Side-chain recognition between a nanobody and an epimerase-like protein

The target is a nucleoside-diphosphate-sugar epimerases-like protein from Bacillota, or possibly one domain of it: MLLIIGITGHSGRYFLQELIKNKYEENIRCIVRETSDTSMLDSSGLKIEKVVGDIREKKFIDRCMKGVDIVVHIVNIRYTLQIIKTSH

The starting binder is a nanobody (VHH) of 118 residues: EVQLQESGGGLVQAGGSLRLSCAASGSIPSILVMGWYRQAPGKQREVVAVIFSSGNAMYVDSVKGRFTISRDNAKNTVYLQMNSLKPEDTAVYYCNVLGAGDRLTAEWGKGTLVTVSS

Residues are numbered sequentially along each chain, not by an antibody scheme. All structures and binding effects described here are computed predictions, and none is an experimental result.

The site combines a helical face of the target with neighboring strands and loops. The helix presents Ser11, Tyr14, Phe15, Glu18 and Asn22, a mixture of aromatic and polar groups, to the nanobody's CDR1 and CDR2. CDR3 reaches the target's Phe15, Leu2 and Tyr24, and its Arg103 forms a salt bridge with target Asp69. From the nanobody framework, Tyr37 hydrogen-bonds to the backbone of target Leu81, and Asp61 pairs with target Arg78. Every substitution is made in the nanobody, and each mutant is built from and compared with the reference, the best design up to that point.

The first substitution, Pro29→Ser, replaces a CDR1 residue that has no lasting contact with the target. Predicted affinity is essentially unchanged, and the starting design remains the reference. Serine makes no steady contact either, and the loop apparently does not depend on proline's rigidity here.

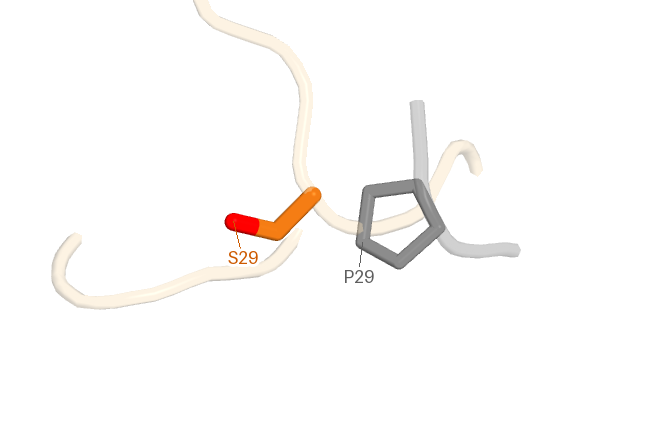
Pro29→Ser, with no target residue near enough to draw; close-ups show the old side chain in gray, the new one in orange and target residues in blue. Here and below, any dashes link polar atoms that lie close in one sampled model; the description keeps to bonds found in a majority of the models.

Ser53→Gly and Met58→Leu are made together in CDR2. Ser53 hydrogen-bonds to the target's Glu18, while Met58 lies against its Ser11 and Tyr14. The pair is predicted to improve binding and is carried forward. Gly53 only grazes Glu18, but Leu58 keeps methionine's partners and adds target Tyr79. Nanobody Asn96 and Ala106 gain contacts with target Ile83 and Ile70, respectively, and nanobody Val33 leaves target Phe15. Leucine is less flexible than methionine and may settle more readily among the aromatic rings, although the gain cannot be assigned to either substitution alone.

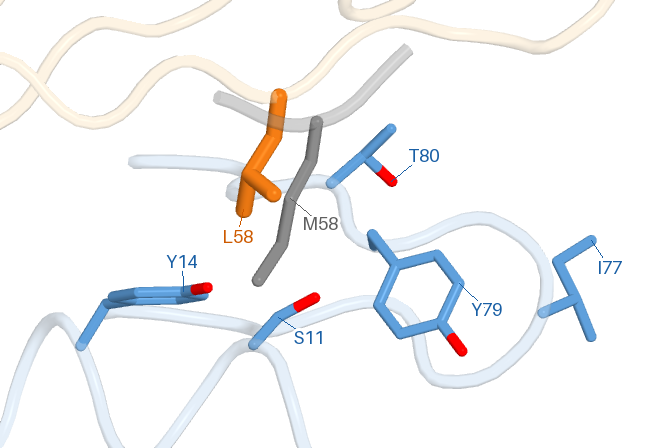
Met58→Leu, with target Ser11, Tyr14, Ile77, Tyr79 and Thr80.

In CDR3, Ala100→Leu lengthens a side chain that just brushes the target's Tyr24. This mutant scores above the reference and takes its place. Leucine packs against the tyrosine, probably burying nonpolar surface that alanine's methyl group is too short to cover.

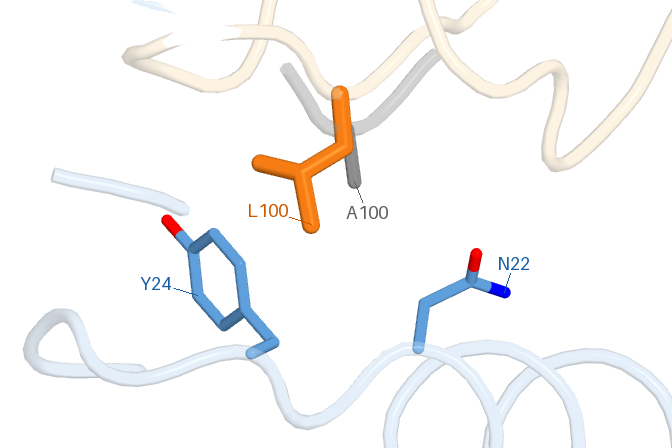
Ala100→Leu, with target Asn22 and Tyr24.

Leu58→Tyr puts an aromatic ring where leucine meets target Ser11, Tyr14 and Tyr79. Predicted affinity is lower, so leucine stays. Tyrosine touches the same residues, and the contacts alone do not explain the loss. A long, flat ring may simply fit this space less well than a compact aliphatic group.

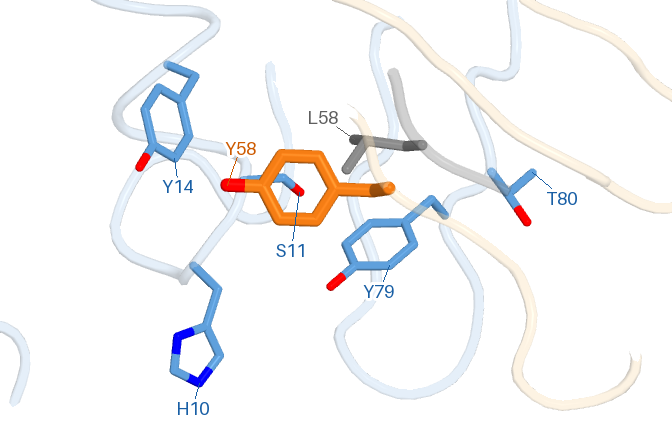
Leu58→Tyr, with target His10, Ser11, Tyr14, Tyr79 and Thr80.

Gly53→Ile adds a branched side chain to a residue whose backbone, in the current reference, hydrogen-bonds to target Glu18. The substitution is predicted to impair binding severely and is discarded. No reliable bound arrangement emerges, so its contacts cannot be described. Bulk so close to the main chain could crowd the helix or restrict the shape of CDR2.

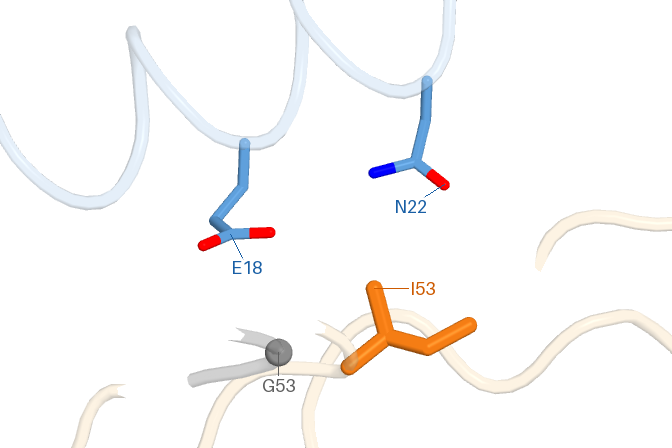
Gly53→Ile, with target Glu18 and Asn22.

Next door, Phe52→Tyr adds a hydroxyl to the ring that rests on the target's Tyr14, Phe15 and Glu18. The mutant scores about level with the reference, which keeps phenylalanine. Tyrosine preserves these contacts, though nanobody Leu58 loses touch with target Ser11. The ring seems to do the work, with the hydroxyl tolerated but finding no hydrogen-bond partner on the target.

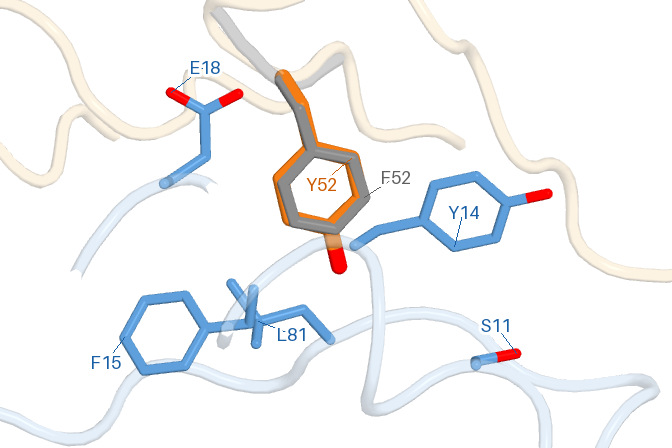
Phe52→Tyr, with target Ser11, Tyr14, Phe15, Glu18 and Leu81.

Leu100→Pro alters the CDR3 residue that covers target Tyr24. Predicted affinity is far lower, and Leu100 is retained. The mutant cannot be placed on the target with confidence. Proline shortens the side chain, removes the backbone NH and restricts the main chain, so it may distort the loop as well as give up the tyrosine contact.

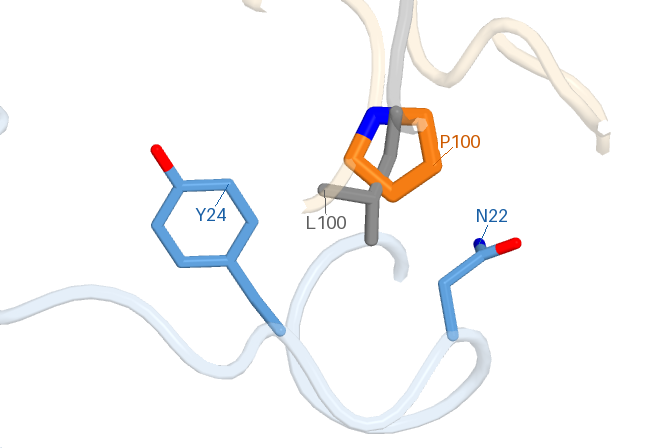
Leu100→Pro, with target Asn22 and Tyr24.

Gly53→Leu returns to the position whose backbone bonds to target Glu18. The mutant scores below the reference and is set aside. Leu53 makes only glancing contact with target Glu18 and Asn22, and its backbone hydrogen bond is gone. Nanobody Ser54 gains a hydrogen bond to Glu18 and nanobody Arg103 regains its salt bridge with target Asp69, but nanobody Leu32 slips off Glu18. Taken with the isoleucine result, this suggests that a bulky side chain at 53 hinders the loop's approach to the helix. Leucine branches farther from the backbone, which may be why it costs less.

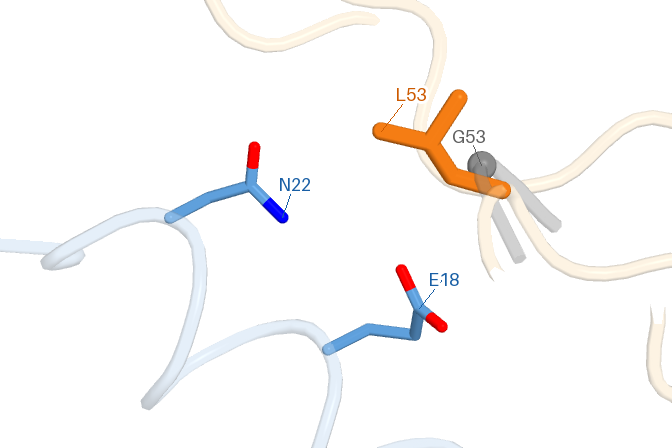
Gly53→Leu, with target Glu18 and Asn22.

Leu98→Phe enlarges a CDR3 residue that sits against the target's Phe15, Ile70 and Ile83. Predicted affinity is much higher, and the mutant becomes the reference. The nanobody shifts on the target, with Phe98 keeping Phe15 and exchanging the isoleucines for Val72, Tyr79, Thr80 and Leu81. New contacts also join nanobody Val47 to target Ile77, Phe52 to target Tyr79, and Leu58 to target His10, while nanobody Leu104 leaves target Tyr24. The ring probably fills the largely nonpolar space between helix and strands more completely than leucine does. Some of the benefit may come from the repositioning of the whole interface.

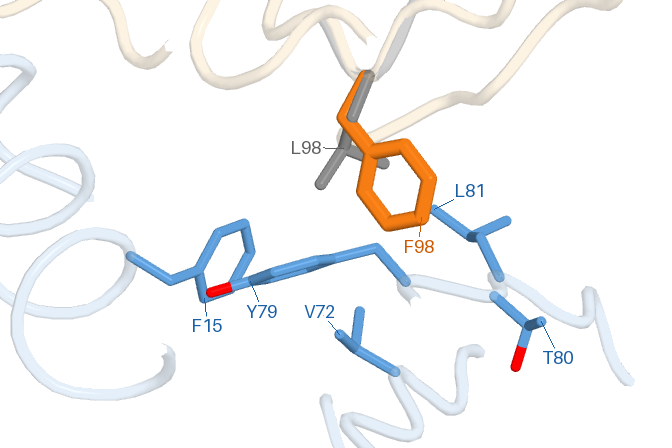
Leu98→Phe, with the old binder laid onto the new pose and target Phe15, Val72, Tyr79, Thr80 and Leu81 drawn.

In CDR1, Leu32→Arg introduces a positive charge where leucine contacts target Phe15, Glu18 and Asn22. It is predicted to impair binding greatly and is not kept. Despite the nearby glutamate, arginine forms no stable contact with the target. Nanobody Ile31 instead meets target Leu19, Asn22 and Tyr24, while nanobody Leu58, Leu100 and Leu104 lose target His10, Tyr24 and Leu2, respectively. The position appears to need nonpolar packing. A charged group is costly to strip of water, and having an opposite charge nearby does not ensure a salt bridge.

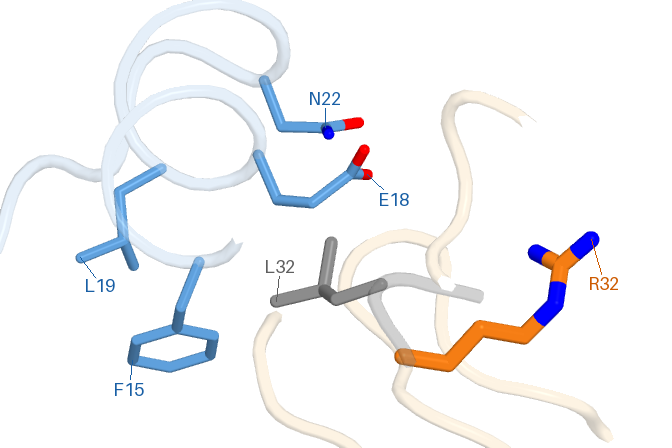
Leu32→Arg, with target Phe15, Glu18, Leu19 and Asn22.

The next mutant combines Leu58→Asn with Leu100→Phe. In the reference, Leu58 touches target His10, Ser11, Tyr14 and Ile77, and Leu100 touches target Tyr24. The combination scores far below the reference, so both leucines remain. In a shifted pose, Asn58 hydrogen-bonds to target Ser11 and to the backbone of target Tyr79, against which it also packs, and Phe100 spreads over target Asn22, Lys23 and Tyr24. Nanobody Phe98 trades target Tyr79 for Ile70, and nanobody Leu104 returns to Tyr24, but framework Val47 and Val60 both lose target Ile77. The new hydrogen bonds may be poor compensation for the lost nonpolar packing, though the effects of the two substitutions cannot be separated.

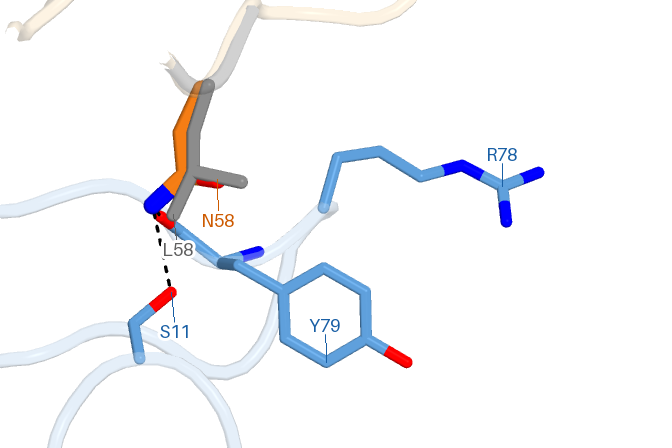
Leu58→Asn, with the old binder laid onto the new pose and target Ser11, Arg78 and Tyr79 drawn.

Ser54→Asn changes a CDR2 residue that hydrogen-bonds to target Glu18 through its backbone. Predicted affinity stays about the same, and serine is kept. The bond survives, while nanobody Val33 gains target Tyr79 and nanobody Leu58 loses target His10. Either small polar residue can supply a main-chain bond, which plausibly explains the tolerance.

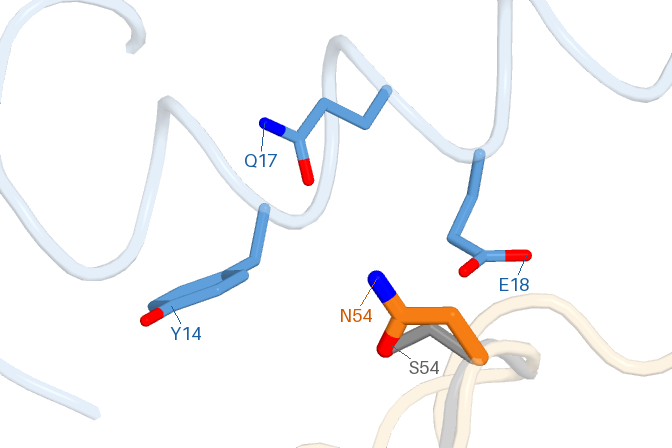
Ser54→Asn, with target Tyr14, Gln17 and Glu18.

Phe52→Leu and Leu58→Phe together swap an aromatic and an aliphatic side chain within CDR2. Phe52 contacts target Tyr14, Phe15, Glu18 and Tyr79, and Leu58 contacts target His10, Ser11, Tyr14 and Ile77. The swap is predicted to impair binding and is not adopted. Leu52 no longer reaches Phe15, Phe58 finds only the partners leucine already had, and nanobody Val60 loses Ile77. The smaller residue at 52, the ring at 58, or both could be responsible.

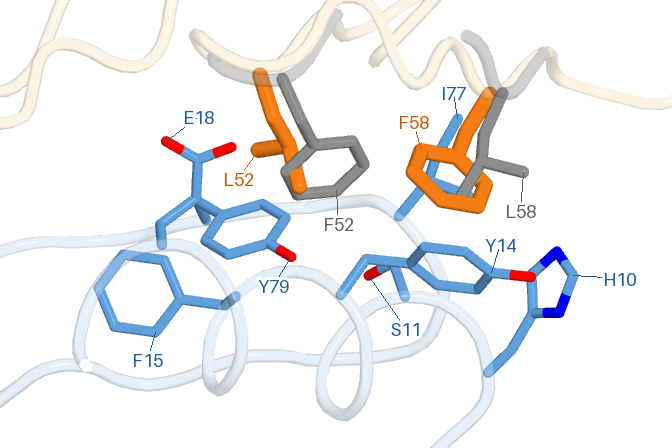
Phe52→Leu and Leu58→Phe, with target His10, Ser11, Tyr14, Phe15, Glu18, Ile77 and Tyr79.

Tyr59→Thr replaces a CDR2 residue that has only marginal contact with target Ile77. Predicted affinity is much lower, and the reference stands. Threonine skims Ile77 just as tyrosine does, and the only contact lost is between nanobody Leu58 and target His10. That hardly explains so large an effect, since Ser54→Asn loses the same contact without penalty. Tyr59 may instead support the nanobody's own structure.

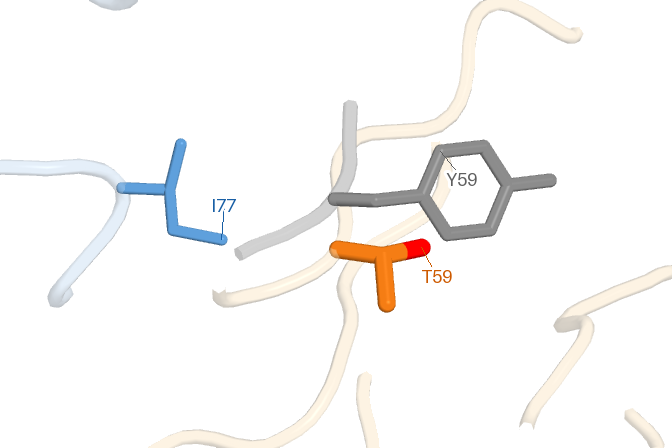
Tyr59→Thr, with target Ile77.

Tyr59→Phe removes only the hydroxyl from the same residue at the edge of target Ile77. The mutant scores on a par with the reference, which retains tyrosine. Contact with Ile77 remains minimal. The comparison with threonine suggests that the ring matters and the hydroxyl does not, perhaps because the ring steadies the strand that carries Leu58.

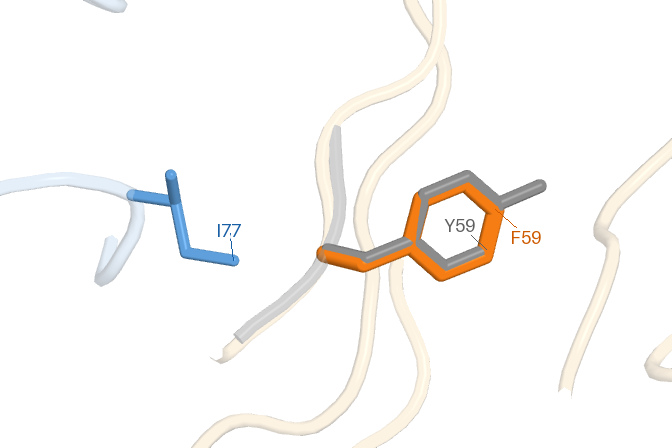
Tyr59→Phe, with target Ile77.

Leu58→Trp places the largest side chain among target His10, Ser11, Tyr14 and Ile77, where leucine packs. The mutant scores far below the reference and is dropped, and no dependable model of the complex is obtained. The indole is probably too large for the space, in keeping with the milder predicted loss for tyrosine in the earlier pose.

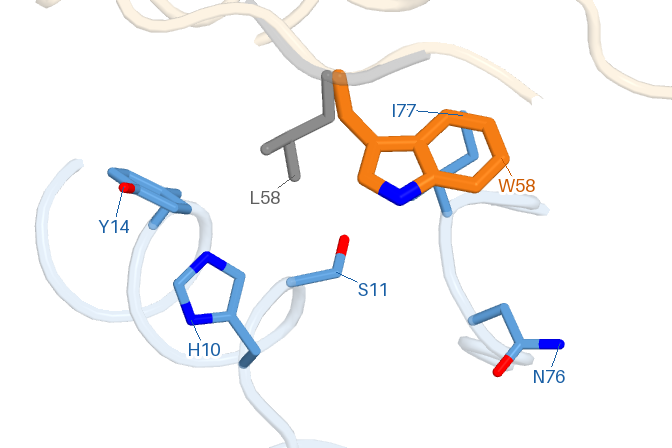
Leu58→Trp, laid onto the earlier design's pose, with target His10, Ser11, Tyr14, Asn76 and Ile77.

The best design overall carries Ser53→Gly, Met58→Leu, Leu98→Phe and Ala100→Leu. Its predicted affinity is far higher than that of the starting nanobody, and its interface is modelled with confidence.

Its sequence is: EVQLQESGGGLVQAGGSLRLSCAASGSIPSILVMGWYRQAPGKQREVVAVIFGSGNALYVDSVKGRFTISRDNAKNTVYLQMNSLKPEDTAVYYCNVFGLGDRLTAEWGKGTLVTVSS

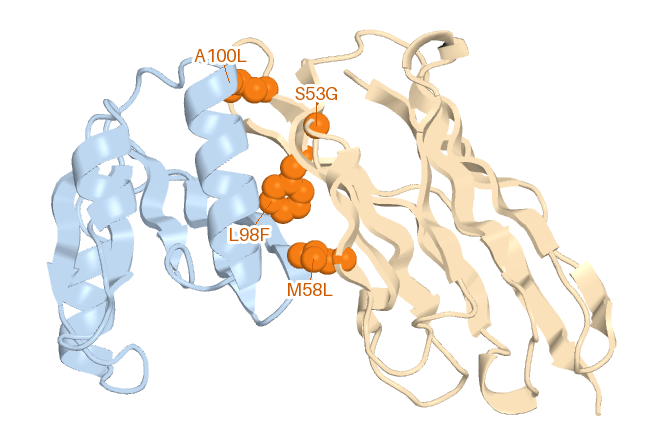
The final complex, with the target in pale blue, the binder in pale orange and the side chains that differ from the start as orange spheres.

On this target, the predictions favor nonpolar side chains matched in size to each part of the surface. Phenylalanine at nanobody position 98, the largest single gain, bridges target Phe15 and the strand residues Val72, Tyr79, Thr80 and Leu81. Leucine is favored at 32 against target Phe15, Glu18 and Asn22, at 58 among target His10, Ser11, Tyr14 and Ile77, and at 100 on target Tyr24. Position 52 takes either phenylalanine or tyrosine over the helix. Glycine at 53 and a small polar residue at 54 let the backbone hydrogen-bond to target Glu18, and position 59 appears to need an aromatic ring despite its scant contact. Around this core, nanobody Val47, Val50 and Val60 enclose target Ile77, and nanobody Leu104 packs against target Leu2, Ile70 and Leu81.

The predictions argue against arginine at 32, bulky aliphatic residues at 53, large aromatic rings at 58, threonine at 59 and proline at 100. Asparagine at 58 with phenylalanine at 100, and leucine at 52 with phenylalanine at 58, are disfavored as pairs, although none of those substitutions is examined alone.